The surface covered by this nanobody is a largely greasy patch near the start of the target's chain, built from strand and helix residues with charged side chains among them. The target is ribosome hibernation promoting factor from Pseudomonadota, a protein that helps idle bacterial ribosomes hibernate; the chain used may be only one domain of it. Every structure and every binding effect described here was computed, not measured.

Target sequence: MNLNLSGHHLEITPAIREHVVSKLGKIERHFDNMIDVNVILSVEKLKQKAEANVHLSGKTIFVESDDTNLYVAIDNLIEKLDRQIIKHKEKQAARRHDESGNPPAVGQE

Starting nanobody: EVQLVESGGGLVQTGDSLRLSCAASGSDGPFFIMAWFRQAPGKQRELVARVGYGGYTKYADFAKVRFTISRDTAKQTVYLQMSSLRPEDTAVYYCAVVDLSRTYWGQGTQVTVSS

Here is the predicted structure of the unmutated complex.
Amino acid sequence: MNLNLSGHHLEITPAIREHVVSKLGKIERHFDNMIDVNVILSVEKLKQKAEANVHLSGKTIFVESDDTNLYVAIDNLIEKLDRQIIKHKEKQAARRHDESGNPPAVGQE
Amino acid sequence: EVQLVESGGGLVQTGDSLRLSCAASGSDGPFFIMAWFRQAPGKQRELVARVGYGGYTKYADFAKVRFTISRDTAKQTVYLQMSSLRPEDTAVYYCAVVDLSRTYWGQGTQVTVSS
């Protein structure tokens, strides 16, 4: 798994880093496989923006949030990401139920 | 600059227990993921276990029953408690940590399990 946090016109301070890690940690139990997580924080005048591209097995999720307060933008971003992950998991569960497929007798592939 | 210091490896007998430790220094953290990998001679490096900042754990199938991963975030240290060791557990065990920019690897610690 690869995790990247970068800033555009914004220094990633220890406090910002800790906040991002803490919020991502709260939703990690909903992920069985996070392959890549890319978070970009940016500042343009009074606009604080947070964006994330998350690559799961076979799917990419993109979310973004803006606020005058960077920490609020981050919190909203993680909430949106959590909702998208839950929606993705529900779609996968519905597909398996509808197909009525049996798992392979052997634990390969 | 992150440096990983592994300890706790050695030569033990079948059925013994070992506790591996890996302390990370050179960064204020926090680390998102801390993990243990292993590589036996002639084999590819494989995940043993990982633990996230929120405490979520994932284990390889061979490790689910006999091994326990834990972390101490305040000390920036990850542990691997290995129980009921078998000769097939003989490998170099590597610590890995993921921060918000890259993955860091330890130099590895040898674990040898004799009959």

Residues are numbered sequentially along each chain shown. In the starting model, all three of the binder's variable loops took part. In CDR1, P30 packed against the target's E18 and V21, while F32 reached its M1, L3, L24 and M34. In CDR2, Y53 lay on the target's V21 and S22, and the backbones of G54, G55 and Y56 hydrogen-bonded to its E28. In CDR3, L100 sat among the target's L3, L5, R17 and V21 and paired backbone to backbone with L5. Each step below made one replacement in the parent, meaning the best design so far.

The first step was V98Y, in CDR3. V98 made only slight contact with the target's M1 and L3. The replacement was predicted to boost binding, so Y98 was kept in the parent. Y98 packed against the target's L3 and its side chain hydrogen-bonded to that residue's backbone. Nearby, S101 gained a side-chain hydrogen bond to the backbone of the target's L5, although I33 lost its contact with M1. The likely reason is that tyrosine offers both a broad ring and a polar hydroxyl, where valine has neither.

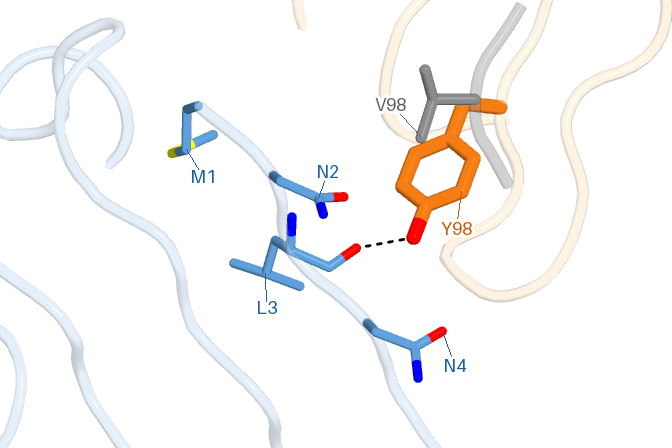
Close-up of V98Y, with the old side chain in gray, the new one in orange and the target's M1, N2, L3 and N4 in blue. Dashes in these pictures mark polar contacts in a single prediction; the description keeps to bonds found in a majority of the models.

The next step was G52E, in CDR2. G52 had no side chain and only grazed the target's E28. Predicted affinity fell sharply, and the parent stayed as it was. The model gave no placement of E52 reliable enough to read contacts from. A probable cause is that the replacement set a bulky negative side chain near a target residue that is also negative.

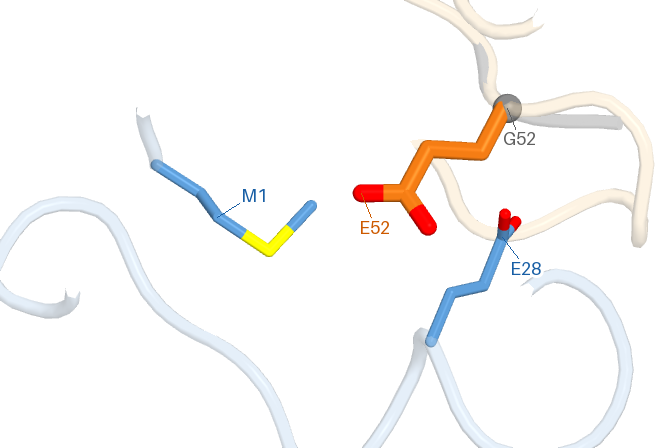
Close-up of G52E, with the variant laid onto the earlier design's pose, near the target's M1 and E28.

L100Q came next, in CDR3. In the parent, L100 packed against the target's L3, L5, V20 and V21 and kept its backbone pairing with L5. This replacement was predicted to be severely damaging and was dropped. No trustworthy position emerged for Q100. Glutamine is polar, and it probably paid a price for being buried among greasy target side chains.

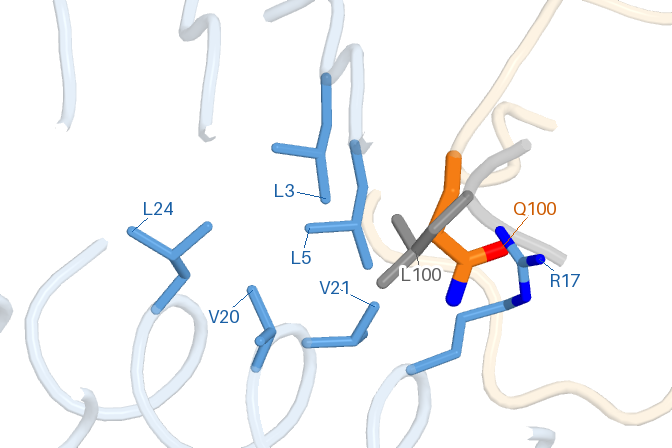
Close-up of L100Q beside the target's L3, L5, R17, V20, V21 and L24.

L100F tested the same position with a side chain that stays greasy but is larger and aromatic. The residue replaced was again L100, with its contacts to the target's L3, L5, V20 and V21. The step was predicted to diminish binding, and leucine remained. The model could not place F100 with confidence, so any reason is tentative, but the extra bulk may have fitted poorly.

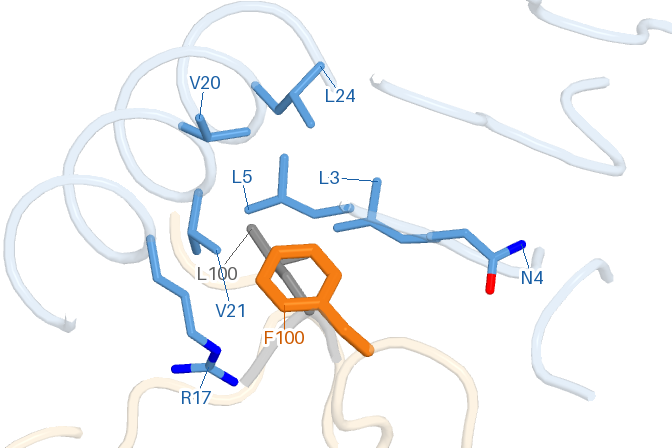
Close-up of L100F beside the target's L3, N4, L5, R17, V20, V21 and L24.

In L100Y, the same leucine, touching the same four target residues, gave way to a ring carrying a hydroxyl. Binding was predicted to weaken greatly, and the parent was unchanged. Once more, no dependable pose was available for the new residue. Tyrosine combines greater size with a polar group, and both would be expected to sit badly where a compact greasy side chain had been.

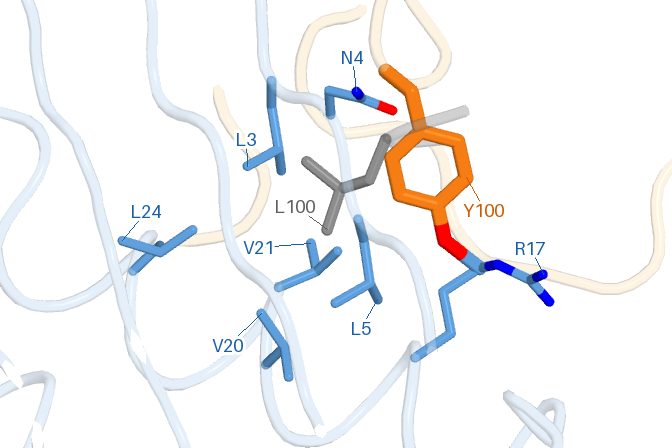
Close-up of L100Y beside the target's L3, N4, L5, R17, V20, V21 and L24.

F32Y moved to CDR1. F32 packed against the target's M1, V21 and L24, all greasy. The replacement adds a single hydroxyl to the ring, yet predicted affinity dropped steeply and F32 was retained. The contacts of Y32 could not be modelled reliably. The likeliest explanation is that the added polar group was unwelcome against such greasy neighbors.

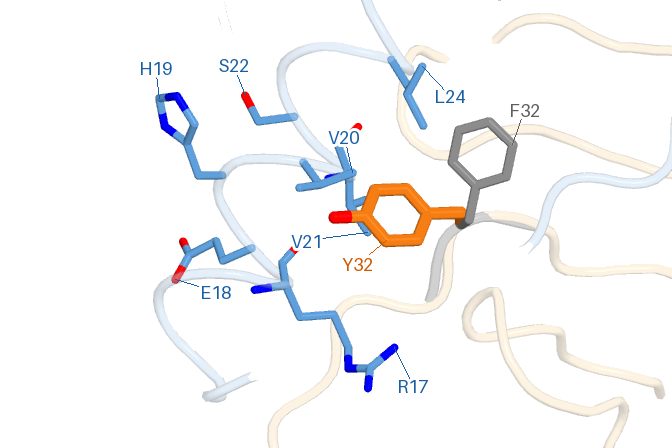
Close-up of F32Y, with the variant laid onto the earlier design's pose, near the target's R17, E18, H19, V20, V21, S22 and L24.

G55N returned to CDR2. By this point G55 made only passing contact with the target's E28. The replacement was predicted to be highly damaging, and the glycine stayed. N55 had no believable placement, and the faint earlier contact does not account for so large a loss. Glycine allows backbone shapes that other residues adopt less easily, which may be what mattered.

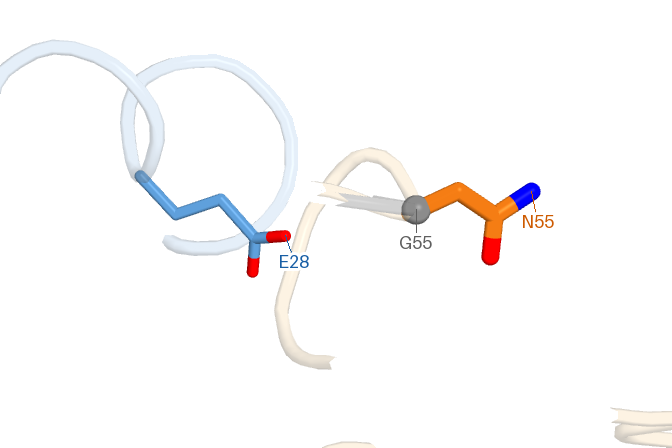
Close-up of G55N, with the variant laid onto the earlier design's pose, near the target's E28.

S101Q lay in CDR3. The side chain of S101 hydrogen-bonded to the backbone of the target's L5 and also to R17. The replacement was predicted to be advantageous, and Q101 joined Y98 in the parent. The modelled pose shifted. Q101 kept a hydrogen bond to the target's R17 and now packed against L5 and I12, while D99 exchanged its backbone hydrogen bond to R17 for packing against it. Glutamine's greater length probably let it cover more of the target while remaining polar.

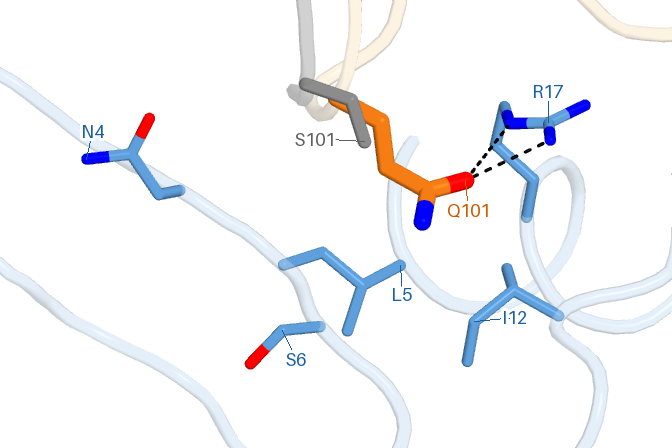
Close-up of S101Q beside the target's N4, L5, S6, I12 and R17.

D99R was made next door. D99 packed against the target's R17 and formed a salt bridge with it. Predicted affinity fell heavily, so D99 was restored. The model did not settle R99 into a credible position. Charge offers a simple reading: the replacement turned an attraction between opposite charges into a meeting of two positive ones.

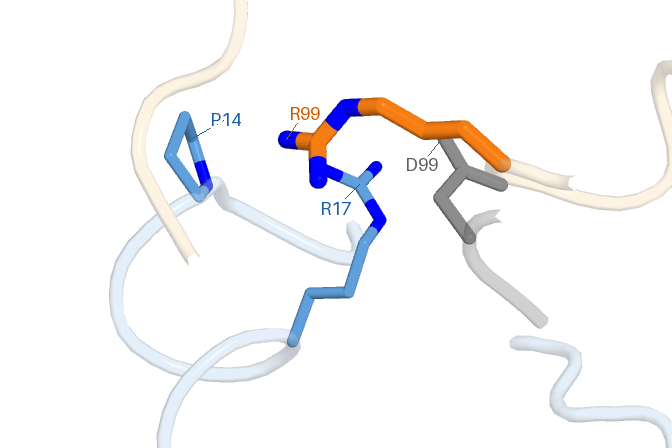
Close-up of D99R, with the variant laid onto the earlier design's pose, near the target's P14 and R17.

G52K put a positive side chain at the CDR2 glycine that grazed the target's E28. The step was predicted to diminish binding and was not carried forward. K52 did pack against E28, and the backbone of G55 gained a hydrogen bond to that same residue. However, the pose shifted and F32 lost its contact with the target's L3. Opposite charge was evidently not enough in the model, perhaps because any side chain here disturbs the fit.

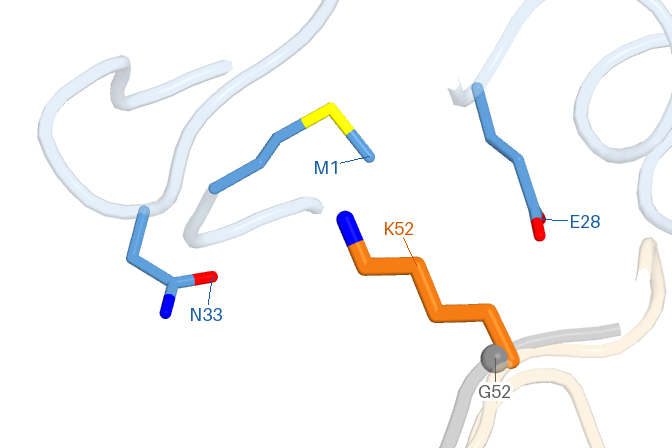
Close-up of G52K beside the target's M1, E28 and N33.

Y53K concerned another CDR2 residue. Y53 packed against the target's V21, S22 and G25. The replacement was predicted to be strongly damaging, and the parent kept its tyrosine. No secure pose was found for K53. Lysine has no aromatic ring and carries a charge, so it was probably a poor substitute for a ring resting on small, mostly uncharged target residues.

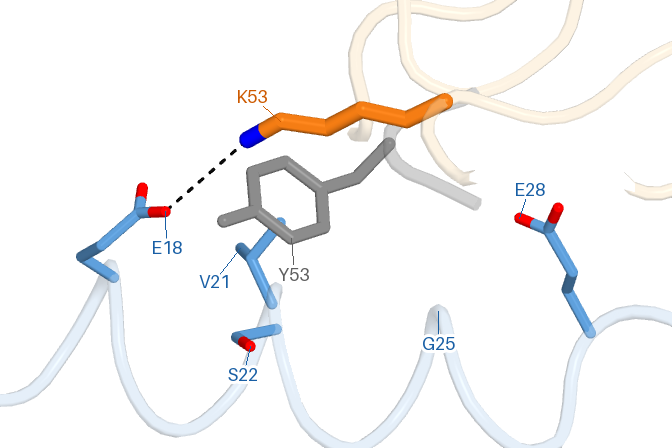
Close-up of Y53K beside the target's E18, V21, S22, G25 and E28.

Q101V revisited CDR3. Q101 packed against the target's L5 and I12 and hydrogen-bonded to R17. With valine, binding was predicted to weaken, and Q101 stayed. V101 kept only a trace of contact with the target's L5. Elsewhere, F32 picked up the target's F31, and the backbone of G55 hydrogen-bonded to E28, without making up the difference. Valine is shorter and its side chain cannot hydrogen-bond, which plausibly explains the loss.

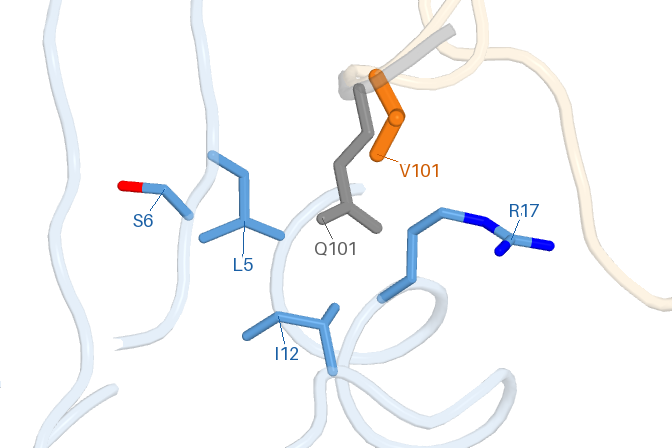
Close-up of Q101V beside the target's L5, S6, I12 and R17.

Y98I replaced a tyrosine that packed against the target's L3 and whose side chain hydrogen-bonded to the backbone of L3 and to N4. Predicted affinity fell, and Y98 remained in the parent. I98 held no lasting contact with the target, and the pose shifted. D99 lost its packing on the target's R17, and Q101 lost both I12 and its hydrogen bond to R17. Isoleucine is greasy but has neither ring nor hydroxyl, so it probably could not do the tyrosine's work.

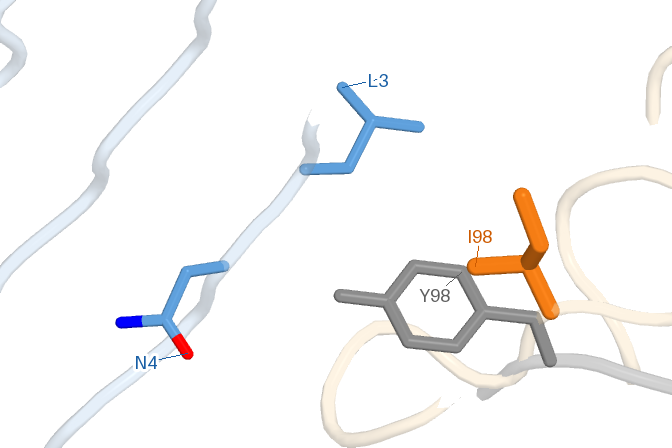
Close-up of Y98I beside the target's L3 and N4.

I33F was a CDR1 replacement. In the parent, I33 had no lasting contact with the target. The step was predicted to boost binding, and F33 was added to Y98 and Q101 in the parent. F33 packed against the target's M1, and neighboring F32 gained contact with G25. The larger aromatic side chain probably gave M1 a greasy partner that isoleucine had not supplied.

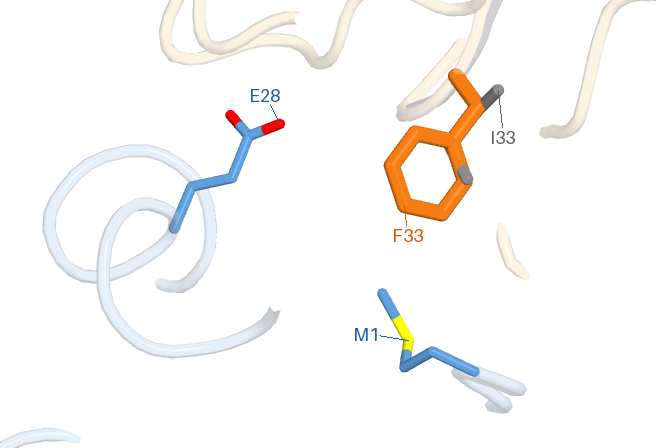
Close-up of I33F beside the target's M1 and E28.

D28I also fell in CDR1. The binder's D28, not to be confused with the target's E28, packed against the target's P14. The replacement was predicted to be extremely damaging, and D28 was kept. I28 could not be positioned with any assurance. A greasy side chain might seem suited to proline, so the known contact does not explain this result.

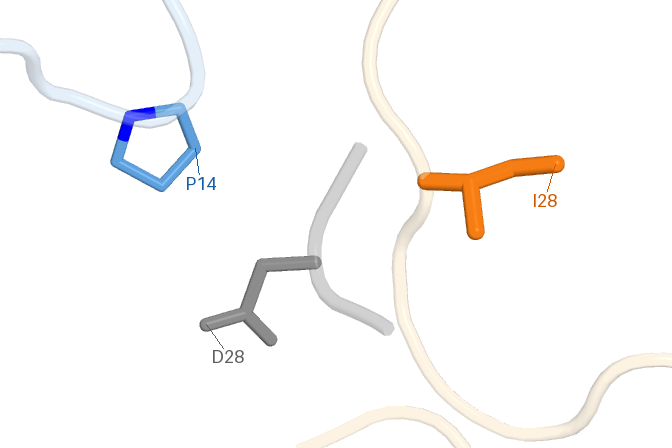
Close-up of D28I, with the variant laid onto the earlier design's pose, near the target's P14.

R50S changed a CDR2 residue that made only faint contact with the target's M1. Even so, binding was predicted to suffer greatly, and R50 stayed. S50 had no stable contact with the target, while D99 lost its packing on R17 and Q101 its packing on I12. R50's own slight contact cannot explain a loss of this size. Removing a long, charged side chain may have acted indirectly, through those CDR3 residues.

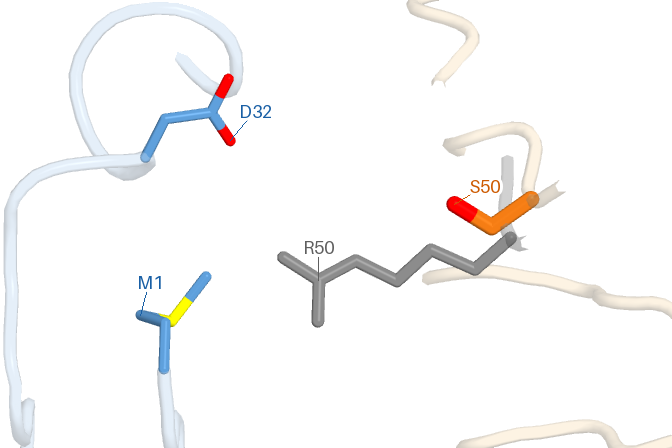
Close-up of R50S beside the target's M1 and D32.

G52S placed a small polar side chain at the glycine that grazed the target's E28. Predicted affinity fell, and G52 was retained. Yet S52 hydrogen-bonded to E28, and Q101 gained packing on the target's L5. The contacts therefore fail to explain the decline; an unseen cost of giving up glycine is one possibility.

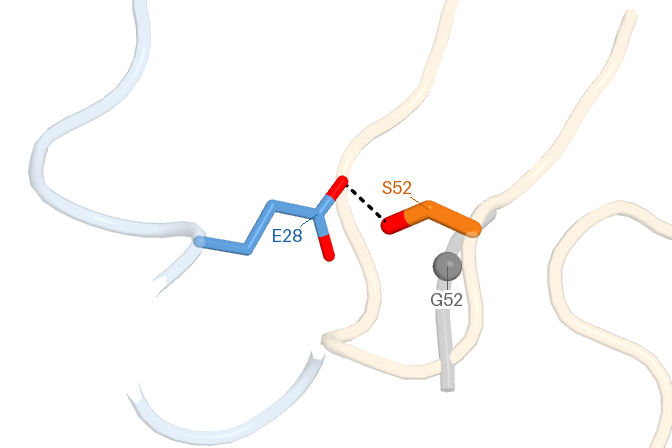
Close-up of G52S beside the target's E28.

G54Q altered another CDR2 glycine, one whose backbone hydrogen-bonded to the target's E28. The replacement was predicted to be tolerated, with binding essentially unchanged, and the parent continued with G54. Q54 kept the backbone hydrogen bond and packed against the target's G25 and E28. F33 also touched L3, and the backbones of Y53 and Y56 hydrogen-bonded to E28. Why these additions brought no predicted gain is unclear from the contacts.

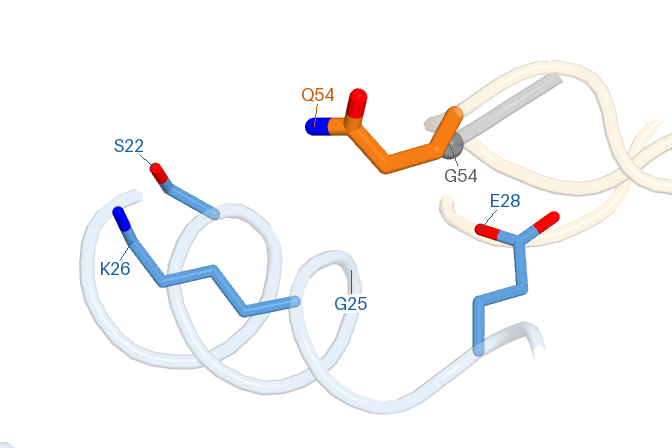
Close-up of G54Q beside the target's S22, G25, K26 and E28.

L100F was then made again, this time in a parent carrying Y98, Q101 and F33. L100 still packed against the target's L3, L5, V20 and V21 and paired with the backbone of L5. The replacement was predicted to be far more damaging than a mild misfit would suggest, and L100 was kept. F100 could now be placed, and it touched more of the target: L3, N4, L5, R17, V20, V21 and L24. But Y98 lost its hydrogen bond to N4, D99 its packing on R17, and Q101 its packing on I12. The larger ring probably won its contacts at its neighbors' expense.

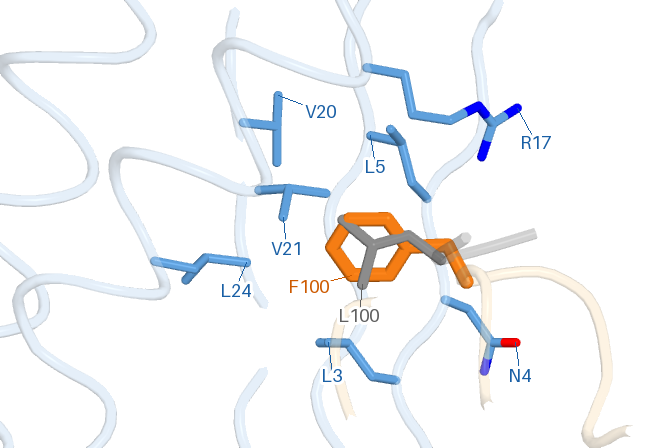
Close-up of L100F in the later parent, beside the target's L3, N4, L5, R17, V20, V21 and L24.

The best design overall was the parent carrying V98Y, S101Q and I33F, predicted to bind far more strongly than the starting nanobody.

Final nanobody: EVQLVESGGGLVQTGDSLRLSCAASGSDGPFFFMAWFRQAPGKQRELVARVGYGGYTKYADFAKVRFTISRDTAKQTVYLQMSSLRPEDTAVYYCAVYDLQRTYWGQGTQVTVSS

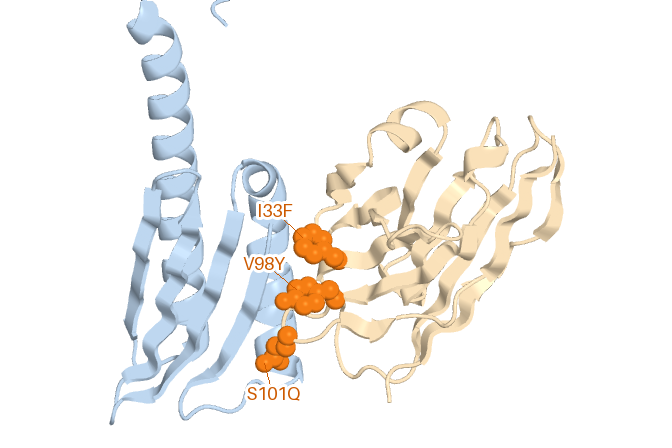
The whole final complex, with the target in pale blue, the binder in pale orange and the side chains that differ from the start as orange spheres.

What this target wants, as far as the predictions show, is a CDR3 that fits closely and a CDR1 and CDR2 that support it. At position 100 they favor leucine: polar glutamine and the larger rings of phenylalanine and tyrosine all lost ground against the target's L3, L5, V20 and V21. Position 98 favors tyrosine, which can pack on L3 and hydrogen-bond as well; valine and isoleucine both did worse. Position 101 favors a side chain that is both long and polar, able to reach I12 and hydrogen-bond to R17, over short serine or greasy valine. Position 99 favors a negative charge facing the target's R17, though arginine was the only alternative tested.

In CDR1, the predictions favor phenylalanine at 32, without a hydroxyl, and phenylalanine rather than isoleucine at 33, close to the target's M1. In CDR2, they favor an aromatic residue over lysine at 53. Glycine is the safer choice at 52, where negative, positive and small polar side chains all did worse, and at 55, where only asparagine was tried. Position 54 is more forgiving, since glutamine was tolerated there. D28 and R50 are best left alone, although their contacts do not show why.

The broader lesson is that new contacts did not guarantee a better prediction. K52, S52 and the second F100 all gained some and still did worse, so a replacement here should be judged by what its neighbors keep as well as by what it touches.